The binder, a nanobody, covers a helix and the adjoining loop of a methoxymalonate biosynthesis protein from Actinomycetes. The helix presents a hydrophobic face edged with glutamates, and the loop beside it offers exposed backbone.

Target: MADDRIRNELRTFVRDRTGIETADGKDLFGQGLISSMFAMELVVYVEETFEVEIVGRDLALDNFRSIDAMATLVGRLRGDDAA

Starting nanobody: QVQLVESGGGLAKPGGSLRLSCVATGTIFLIRPAGWYRQAPGKDRELVAEITYGRTTKYADSVKGRFTISRDDAKNAVYLQMSDLKSEDTAVYYCNIIVLTLESGLFYRNSYWGQGTRVTVSS

Modelled complex:
Amino acid sequence: MADDRIRNELRTFVRDRTGIETADGKDLFGQGLISSMFAMELVVYVEETFEVEIVGRDLALDNFRSIDAMATLVGRLRGDDAA
Amino acid sequence: QVQLVESGGGLAKPGGSLRLSCVATGTIFLIRPAGWYRQAPGKDRELVAEITYGRTTKYADSVKGRFTISRDDAKNAVYLQMSDLKSEDTAVYYCNIIVLTLESGLFYRNSYWGQGTRVTVSS
């Protein structure tokens, strides 16, 4: 499943940068889990890894707050979950 | 505010080598794609090389096999290794980066250019 691969890539990236396994629904910005720099790294990582362009209102922190949020964003931008 | 400082230009003979450096300083930011452009007198600025955060590269046909772009994100630096230089490579070389910043729950994308470093290739 394309969604499974997206989540696996995201889990790996987050674990590599934070040193911990993070549940897909966990708020990555709560209680100092990640920094503003890491938040920006997530944006760039998502764009380049999944070959999507994130523009306009999609450049909102809420879209990167969790692995679930990023997977949903990627699916929408690639057309995997057509509206 | 982000500032770019290019260095490494100068005079070279045909067949020679130079290494350009571009270092970004300023507030907290992340370099997304970064590139080197050049402008010869009387000509338009042209892309020479581009590198993404994930290290995918793109080169102008005229420099393929002779120039190599790289980046060091710990230093916020982008490099252009120029080998087998030709007189046609004479130009002012500019570093361009696109950075992300985060403010009030929104990411912003901004483009910055360096002031340029001159490369002259002549016998």

Residues are numbered sequentially along each chain, rather than by an antibody scheme. The target helix carries S36, M37, A39, M40, V43 and V44, along with the acidic E41, E47 and E48. The loop runs from I54 to A60 and leads into a helical stretch bearing L61 and F64. In the starting design, the nanobody's CDR1 and CDR2 lay against the first helix, while CDR3 spanned helix and loop. None of these nanobodies was made or assayed; all structures and binding effects are predictions.

## Mutant 1: I28L and F107W

The binder's I28, in CDR1, only grazed target M37 and M40. F107, in CDR3, nestled among target A39, M40, V43, L59, A60, L61 and F64, its backbone hydrogen-bonded to that of L59. Changing both was predicted to be severely deleterious, and no reliable pose emerged. Tryptophan may be too large for that pocket, though I28L could share the blame.

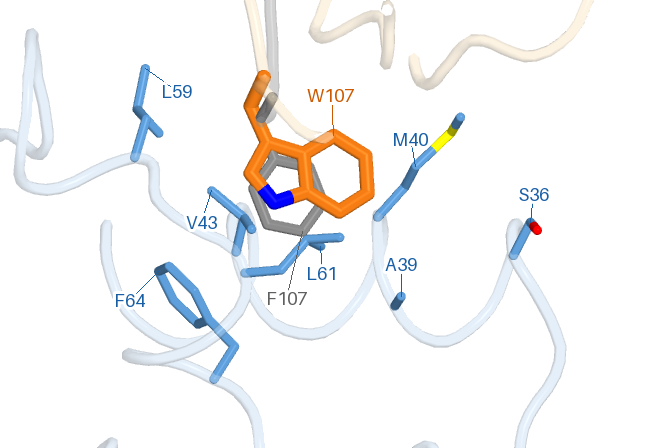
F107W beside target M40, V43, L59 and F64, with the old side chain gray, the new one orange and target residues blue. These views use one predicted model apiece and draw its polar contacts as dashes; the text goes by what most predictions agree on, which may be fewer bonds.

## Mutant 2: T56I, T101S and L106W

In the binder, T56 of CDR2 had no consistent contact, T101 brushed target M40, and L106 rested on target A60. Together the changes were predicted to be neutral. W106 spread across R57, L59 and A60, while the other two positions behaved as before. Covering more of this loop apparently offered little, and the starting design was retained.

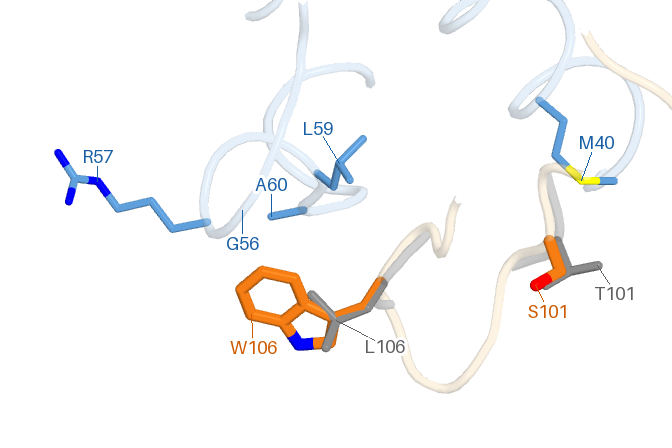
L106W and T101S with target M40, R57, L59 and A60.

## Mutant 3: L106R and R109Y

Both changes fell in CDR3, where L106 leaned on target A60 and R109 formed a salt bridge with target E47 and a hydrogen bond to the I54 backbone. This mutant was a better predicted binder and became the best design so far. R106 hydrogen-bonded to the backbone of target G56. Y109 made hydrogen bonds to E47 and the I54 backbone and added packing against L59. Either new interaction could explain the gain.

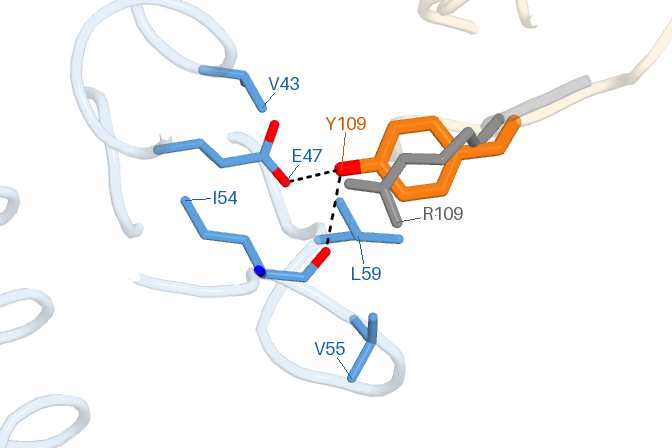
R109Y among target V43, E47, I54 and L59.

## Mutant 4: R32N

R32, in CDR1, lay against target V44 and formed a salt bridge with E47. Asparagine here was predicted to improve binding, and the change was carried forward. N32 kept the V44 contact without the bridge. An exposed ion pair can contribute little once the cost of shedding water is paid, and a shorter side chain may simply fit better.

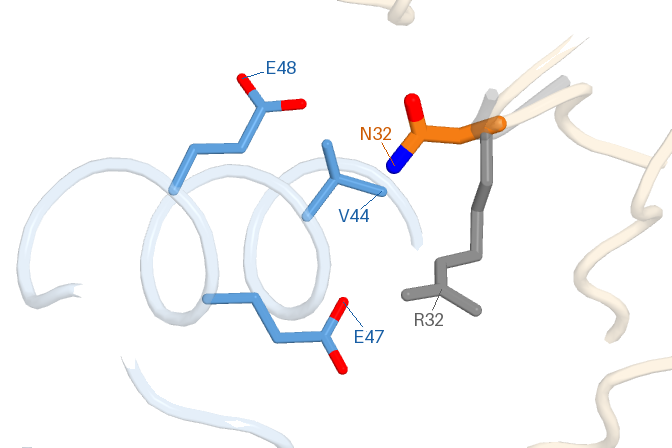
R32N near target V44, E47 and E48.

## Mutant 5: F107L

This change put leucine in place of the binder's F107, whose ring sat between the target helix and L59, L61 and F64. Predicted binding was far weaker, with no dependable pose. As the only change, it showed that hydrophobicity alone was insufficient here. The pocket probably needs the volume and flat shape of the phenyl ring.

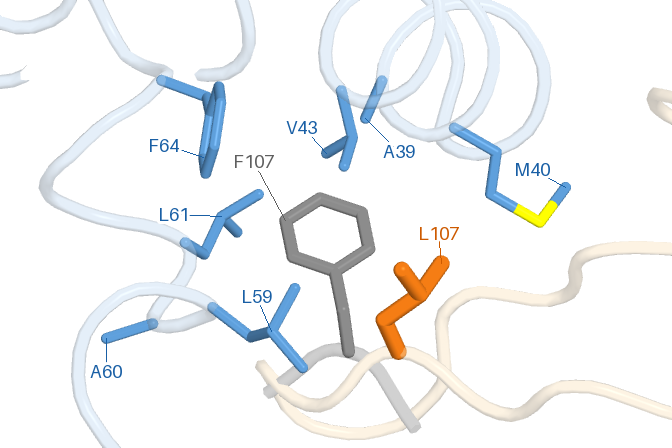
F107L amid target A39, M40, V43, L59, L61 and F64.

## Mutant 6: E103D and S104G

Neither E103 nor S104, at the tip of CDR3, touched the target consistently. Shortening both was predicted to be harmless but brought no gain, so the pair was set aside. The replacements also stayed clear of the target, as expected of positions facing solvent.

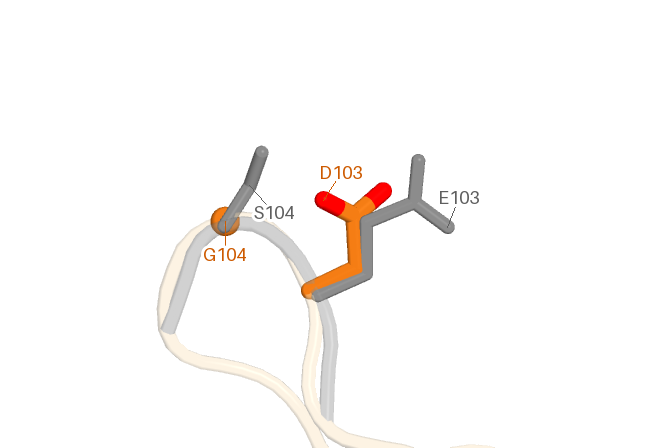
E103D and S104G, with no target residue near enough to draw.

## Mutant 7: G105Y and F107W

The binder's G105 and F107 made backbone-to-backbone hydrogen bonds with target L61 and L59, respectively, and the F107 ring filled the pocket alongside. Enlarging both was predicted to impair binding badly. No trustworthy pose was found. Tryptophan at 107 had now featured in two such losses, which suggests crowding, although a tyrosine at 105 might itself disrupt the close backbone pairing.

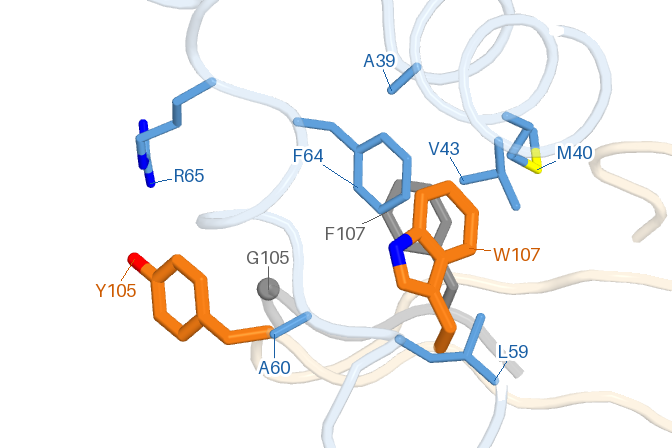
F107W and G105Y laid onto the earlier design's pose, near target M40, V43, L59 and F64.

## Mutant 8: Y53V and L100Y

By now Y53, in CDR2, hydrogen-bonded to target E41 and lay against E41 and V44, while L100, in CDR3, sat on M40 and V43. The double mutant was a much poorer predicted binder and could not be placed with confidence. Valine lacks tyrosine's reach and hydroxyl, and tyrosine may overfill the leucine's space; the two effects could not be separated.

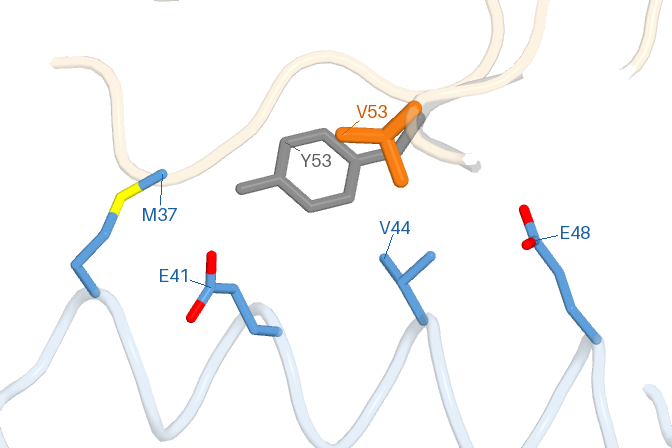
Y53V laid onto the earlier design's pose, beside target M37, E41, V44 and E48.

## Mutant 9: T56R, S104G and Y109R

The binder's T56 and S104 had no regular partners, whereas Y109 hydrogen-bonded to target E47 and touched L59. Predicted binding was about the same, and the mutant was not kept. R56 and G104 stayed out of contact, R109 regained its bonds to E47 and the I54 backbone, and the binder's F29 settled onto M40. Arginine and tyrosine seemed to offer comparable ways of engaging E47.

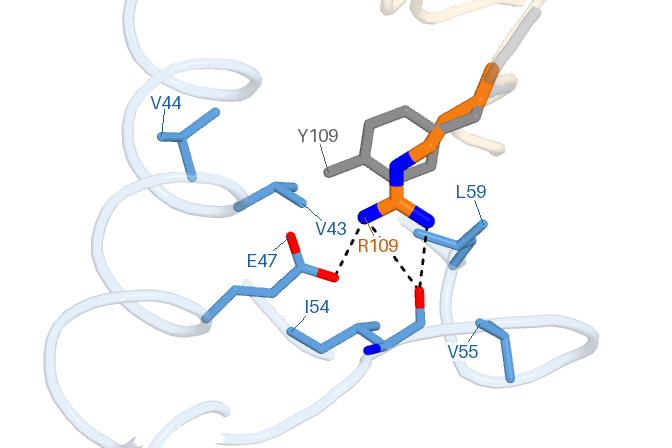
Y109R near target V43, E47, I54 and L59.

## Mutant 10: T52S, T101S and R106E

The binder's T52 and T101 only skimmed target E48 and M40, respectively, and R106 donated its hydrogen bond to the G56 backbone. The combination was predicted to be very harmful. Both serines kept those marginal contacts and the binder's F29 met M40, but E106 lost the bond and merely grazed L59 and L61. Placing a negative charge against an acidic target is a plausible cause, though it was never tried alone.

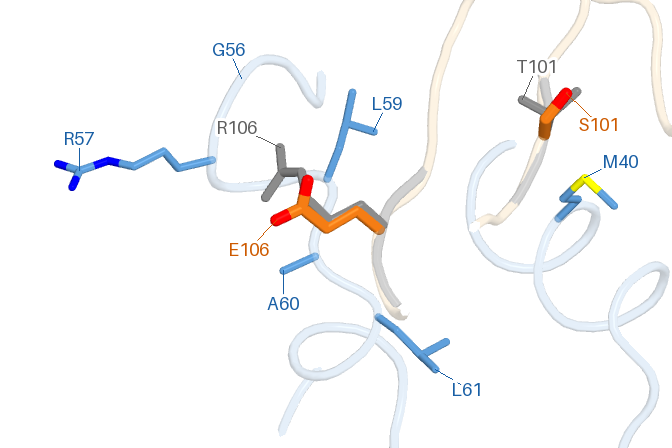
R106E and T101S with target M40, G56, L59 and L61.

## Mutant 11: L102Y

L102, in CDR3, was tucked between target S36 and L61. With tyrosine in its place, predicted binding was much weaker. Y102 turned up elsewhere on the target, against V43, E47 and L59, with a hydrogen bond to E47. The ring probably did not fit the leucine's niche, forcing a different and less favorable pose.

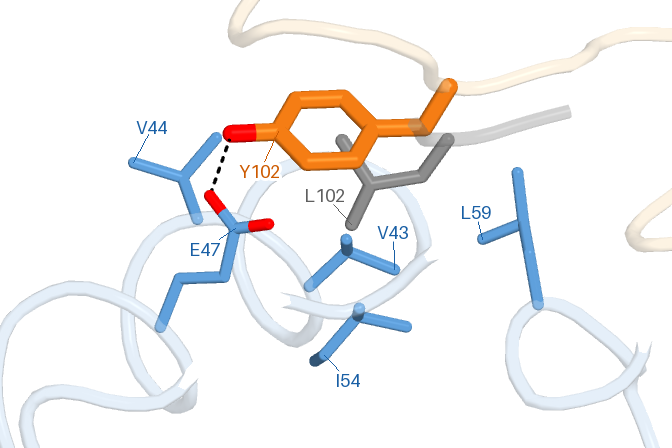
L102Y, with the old binder laid onto the new pose, near target V43, E47 and L59.

## Mutant 12: T52I, L102I and R106K

In the binder, T52 lay at the fringe of target E48, L102 contacted S36 and L61, and R106 bonded to the G56 backbone. These changes were predicted to be strongly deleterious, leaving no credible pose. Isoleucine branches closer to the backbone than leucine and may suit position 102 poorly, but T52I and R106K remained suspects too.

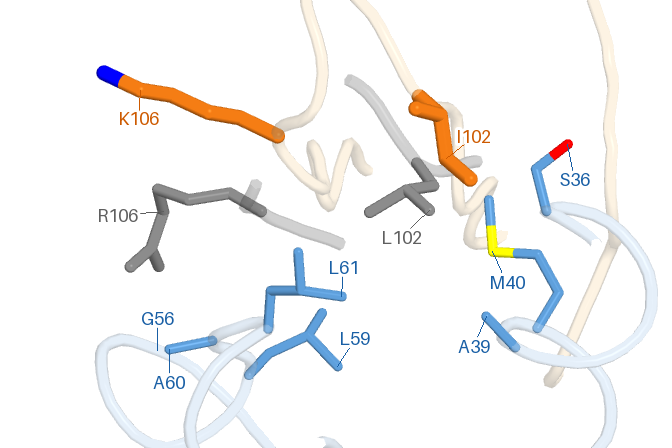
L102I and R106K near target S36, G56, L59 and L61.

## Mutant 13: L30M

L30, in CDR1, sat on the target helix among M37, M40, E41 and V44. Methionine made the design a poorer predicted binder. It touched the same residues, so the contacts did not explain the loss; perhaps the more flexible chain packed less snugly.

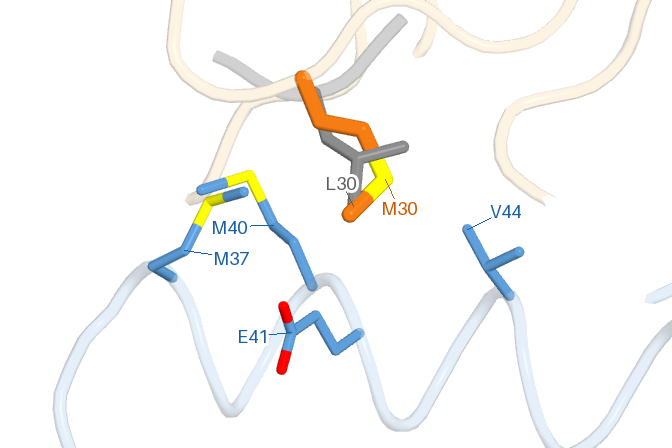
L30M against target M37, M40, E41 and V44.

## Mutant 14: T27G, T56R and E103D

T27, T56 and E103, one in each CDR, all lacked persistent contact with the target. Changing them together was predicted to be beneficial, and this became the best design so far. Only R56 reached the target, lightly touching E48. Favorable electrostatics or a more relaxed CDR1 might be responsible, but T56R and E103D had each appeared in neutral mutants, and no single change could be credited.

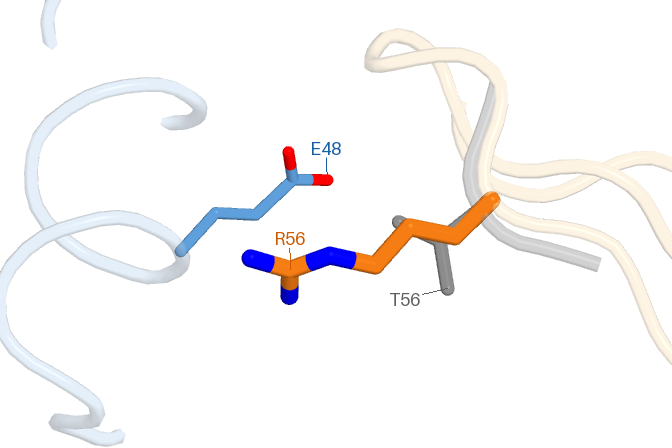
T56R beside target E48.

## Mutant 15: G54S, R56E and R106S

The binder's G54 and R56 both brushed target E48, and R106 held the G56 backbone. This set was predicted to be neutral and was not adopted. S54 gained a hydrogen bond to E48, E56 lost contact, and S106 only just reached L59. Either the new bond offset the losses or neither arginine was essential.

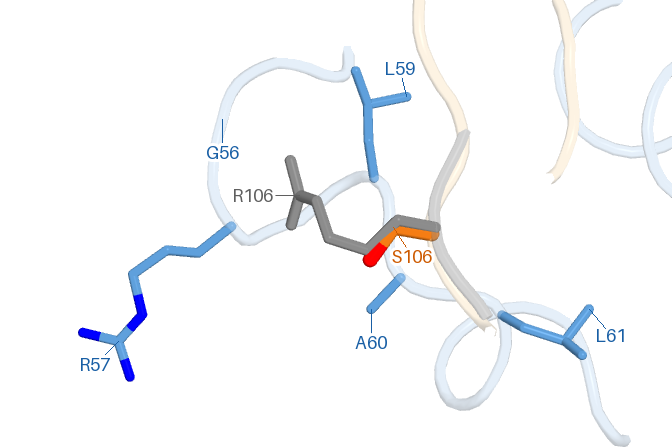
R106S along target G56, R57, L59 and L61.

## Mutant 16: T101S and Y109R

In CDR3, T101 made glancing contact with target M40, and Y109 engaged E47 and L59. Predicted binding was essentially unchanged, so the best design so far stood. S101 behaved like the threonine, and R109 again exchanged the L59 packing for a salt bridge to E47 and a bond to the I54 backbone. That exchange appeared roughly even.

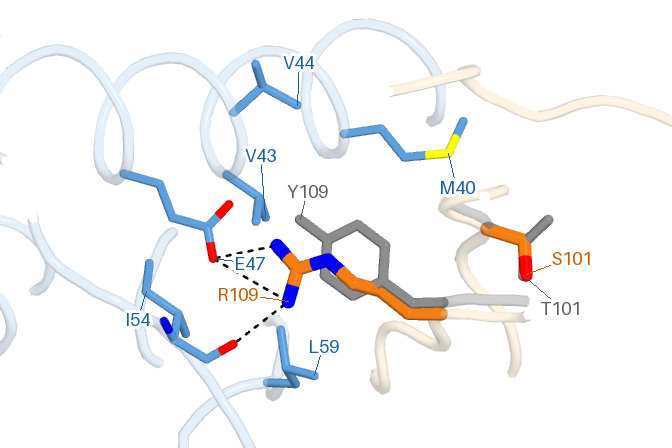
Y109R and T101S with target M40, E47, I54 and L59.

## Mutant 17: N32D

The binder's N32 rested on target V44, near the helix's glutamates. Aspartate was predicted to be harmless, though no improvement, and asparagine stayed. D32 kept the V44 contact. Since both short residues served where arginine had done less well, size probably mattered more here than charge.

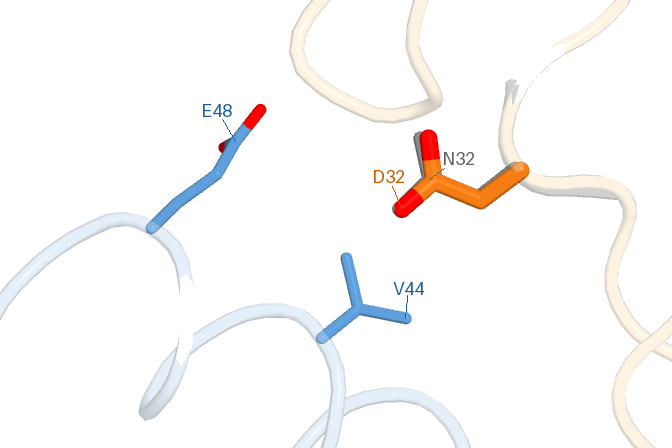
N32D near target V44 and E48.

## Mutant 18: S104G

S104, at the CDR3 tip, had no lasting target contact. Glycine alone was predicted to be neutral and was not kept. It made no contact either, consistent with a position that asks little of its side chain.

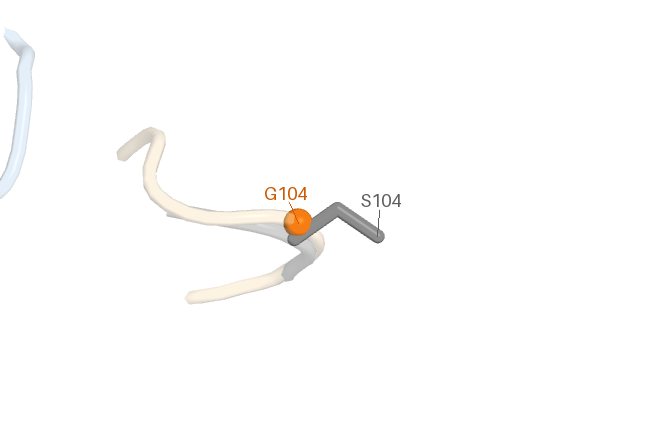
S104G, with no target residue close enough to show.

The best design overall was mutant 14, carrying T27G, R32N, T56R, E103D, L106R and R109Y. Its predicted binding was far stronger than that of the starting nanobody, and its interface was modelled with confidence.

Final nanobody: QVQLVESGGGLAKPGGSLRLSCVATGGIFLINPAGWYRQAPGKDRELVAEITYGRRTKYADSVKGRFTISRDDAKNAVYLQMSDLKSEDTAVYYCNIIVLTLDSGRFYYNSYWGQGTRVTVSS

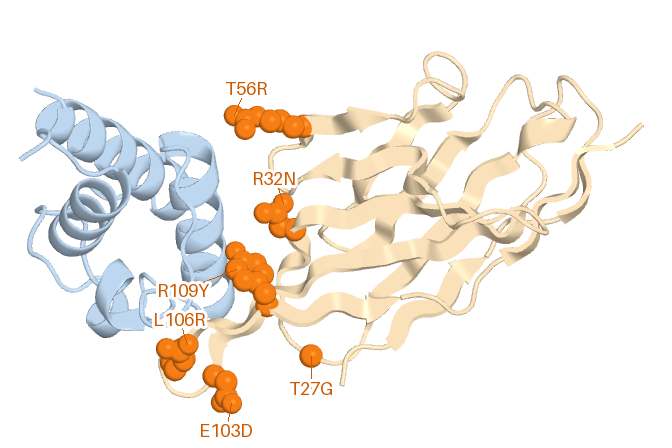
The final complex, with the target pale blue, the binder pale orange and the side chains that differ from the start as orange spheres.

On this target, the predictions favor closely fitted hydrophobic side chains. The binder's F107 fills the pocket between helix and loop, L102 sits between S36 and L61, and L30 and L100 cover the helix around M40. The backbones of binder G105 and F107 pair with target L61 and L59. Leucine at 107, tyrosine at 102 and methionine at 30 each weakened predicted binding alone. Tryptophan at 107, tyrosine at 100 or 105, valine at 53 and isoleucine at 102 also look unwise, though they were tried only alongside other changes.

At the polar rim, the predictions favor a short residue at binder position 32 against target V44, tyrosine or arginine at 109 facing E47, and retaining Y53 beside E41. Position 106 carried arginine, bonded to the G56 backbone, and appeared to tolerate serine, while glutamate there is best treated with caution. Positions 56, 101, 103 and 104 seem permissive. Extra contacts and salt bridges were no guarantee of better predicted binding; preserving the fit of the hydrophobic center mattered more.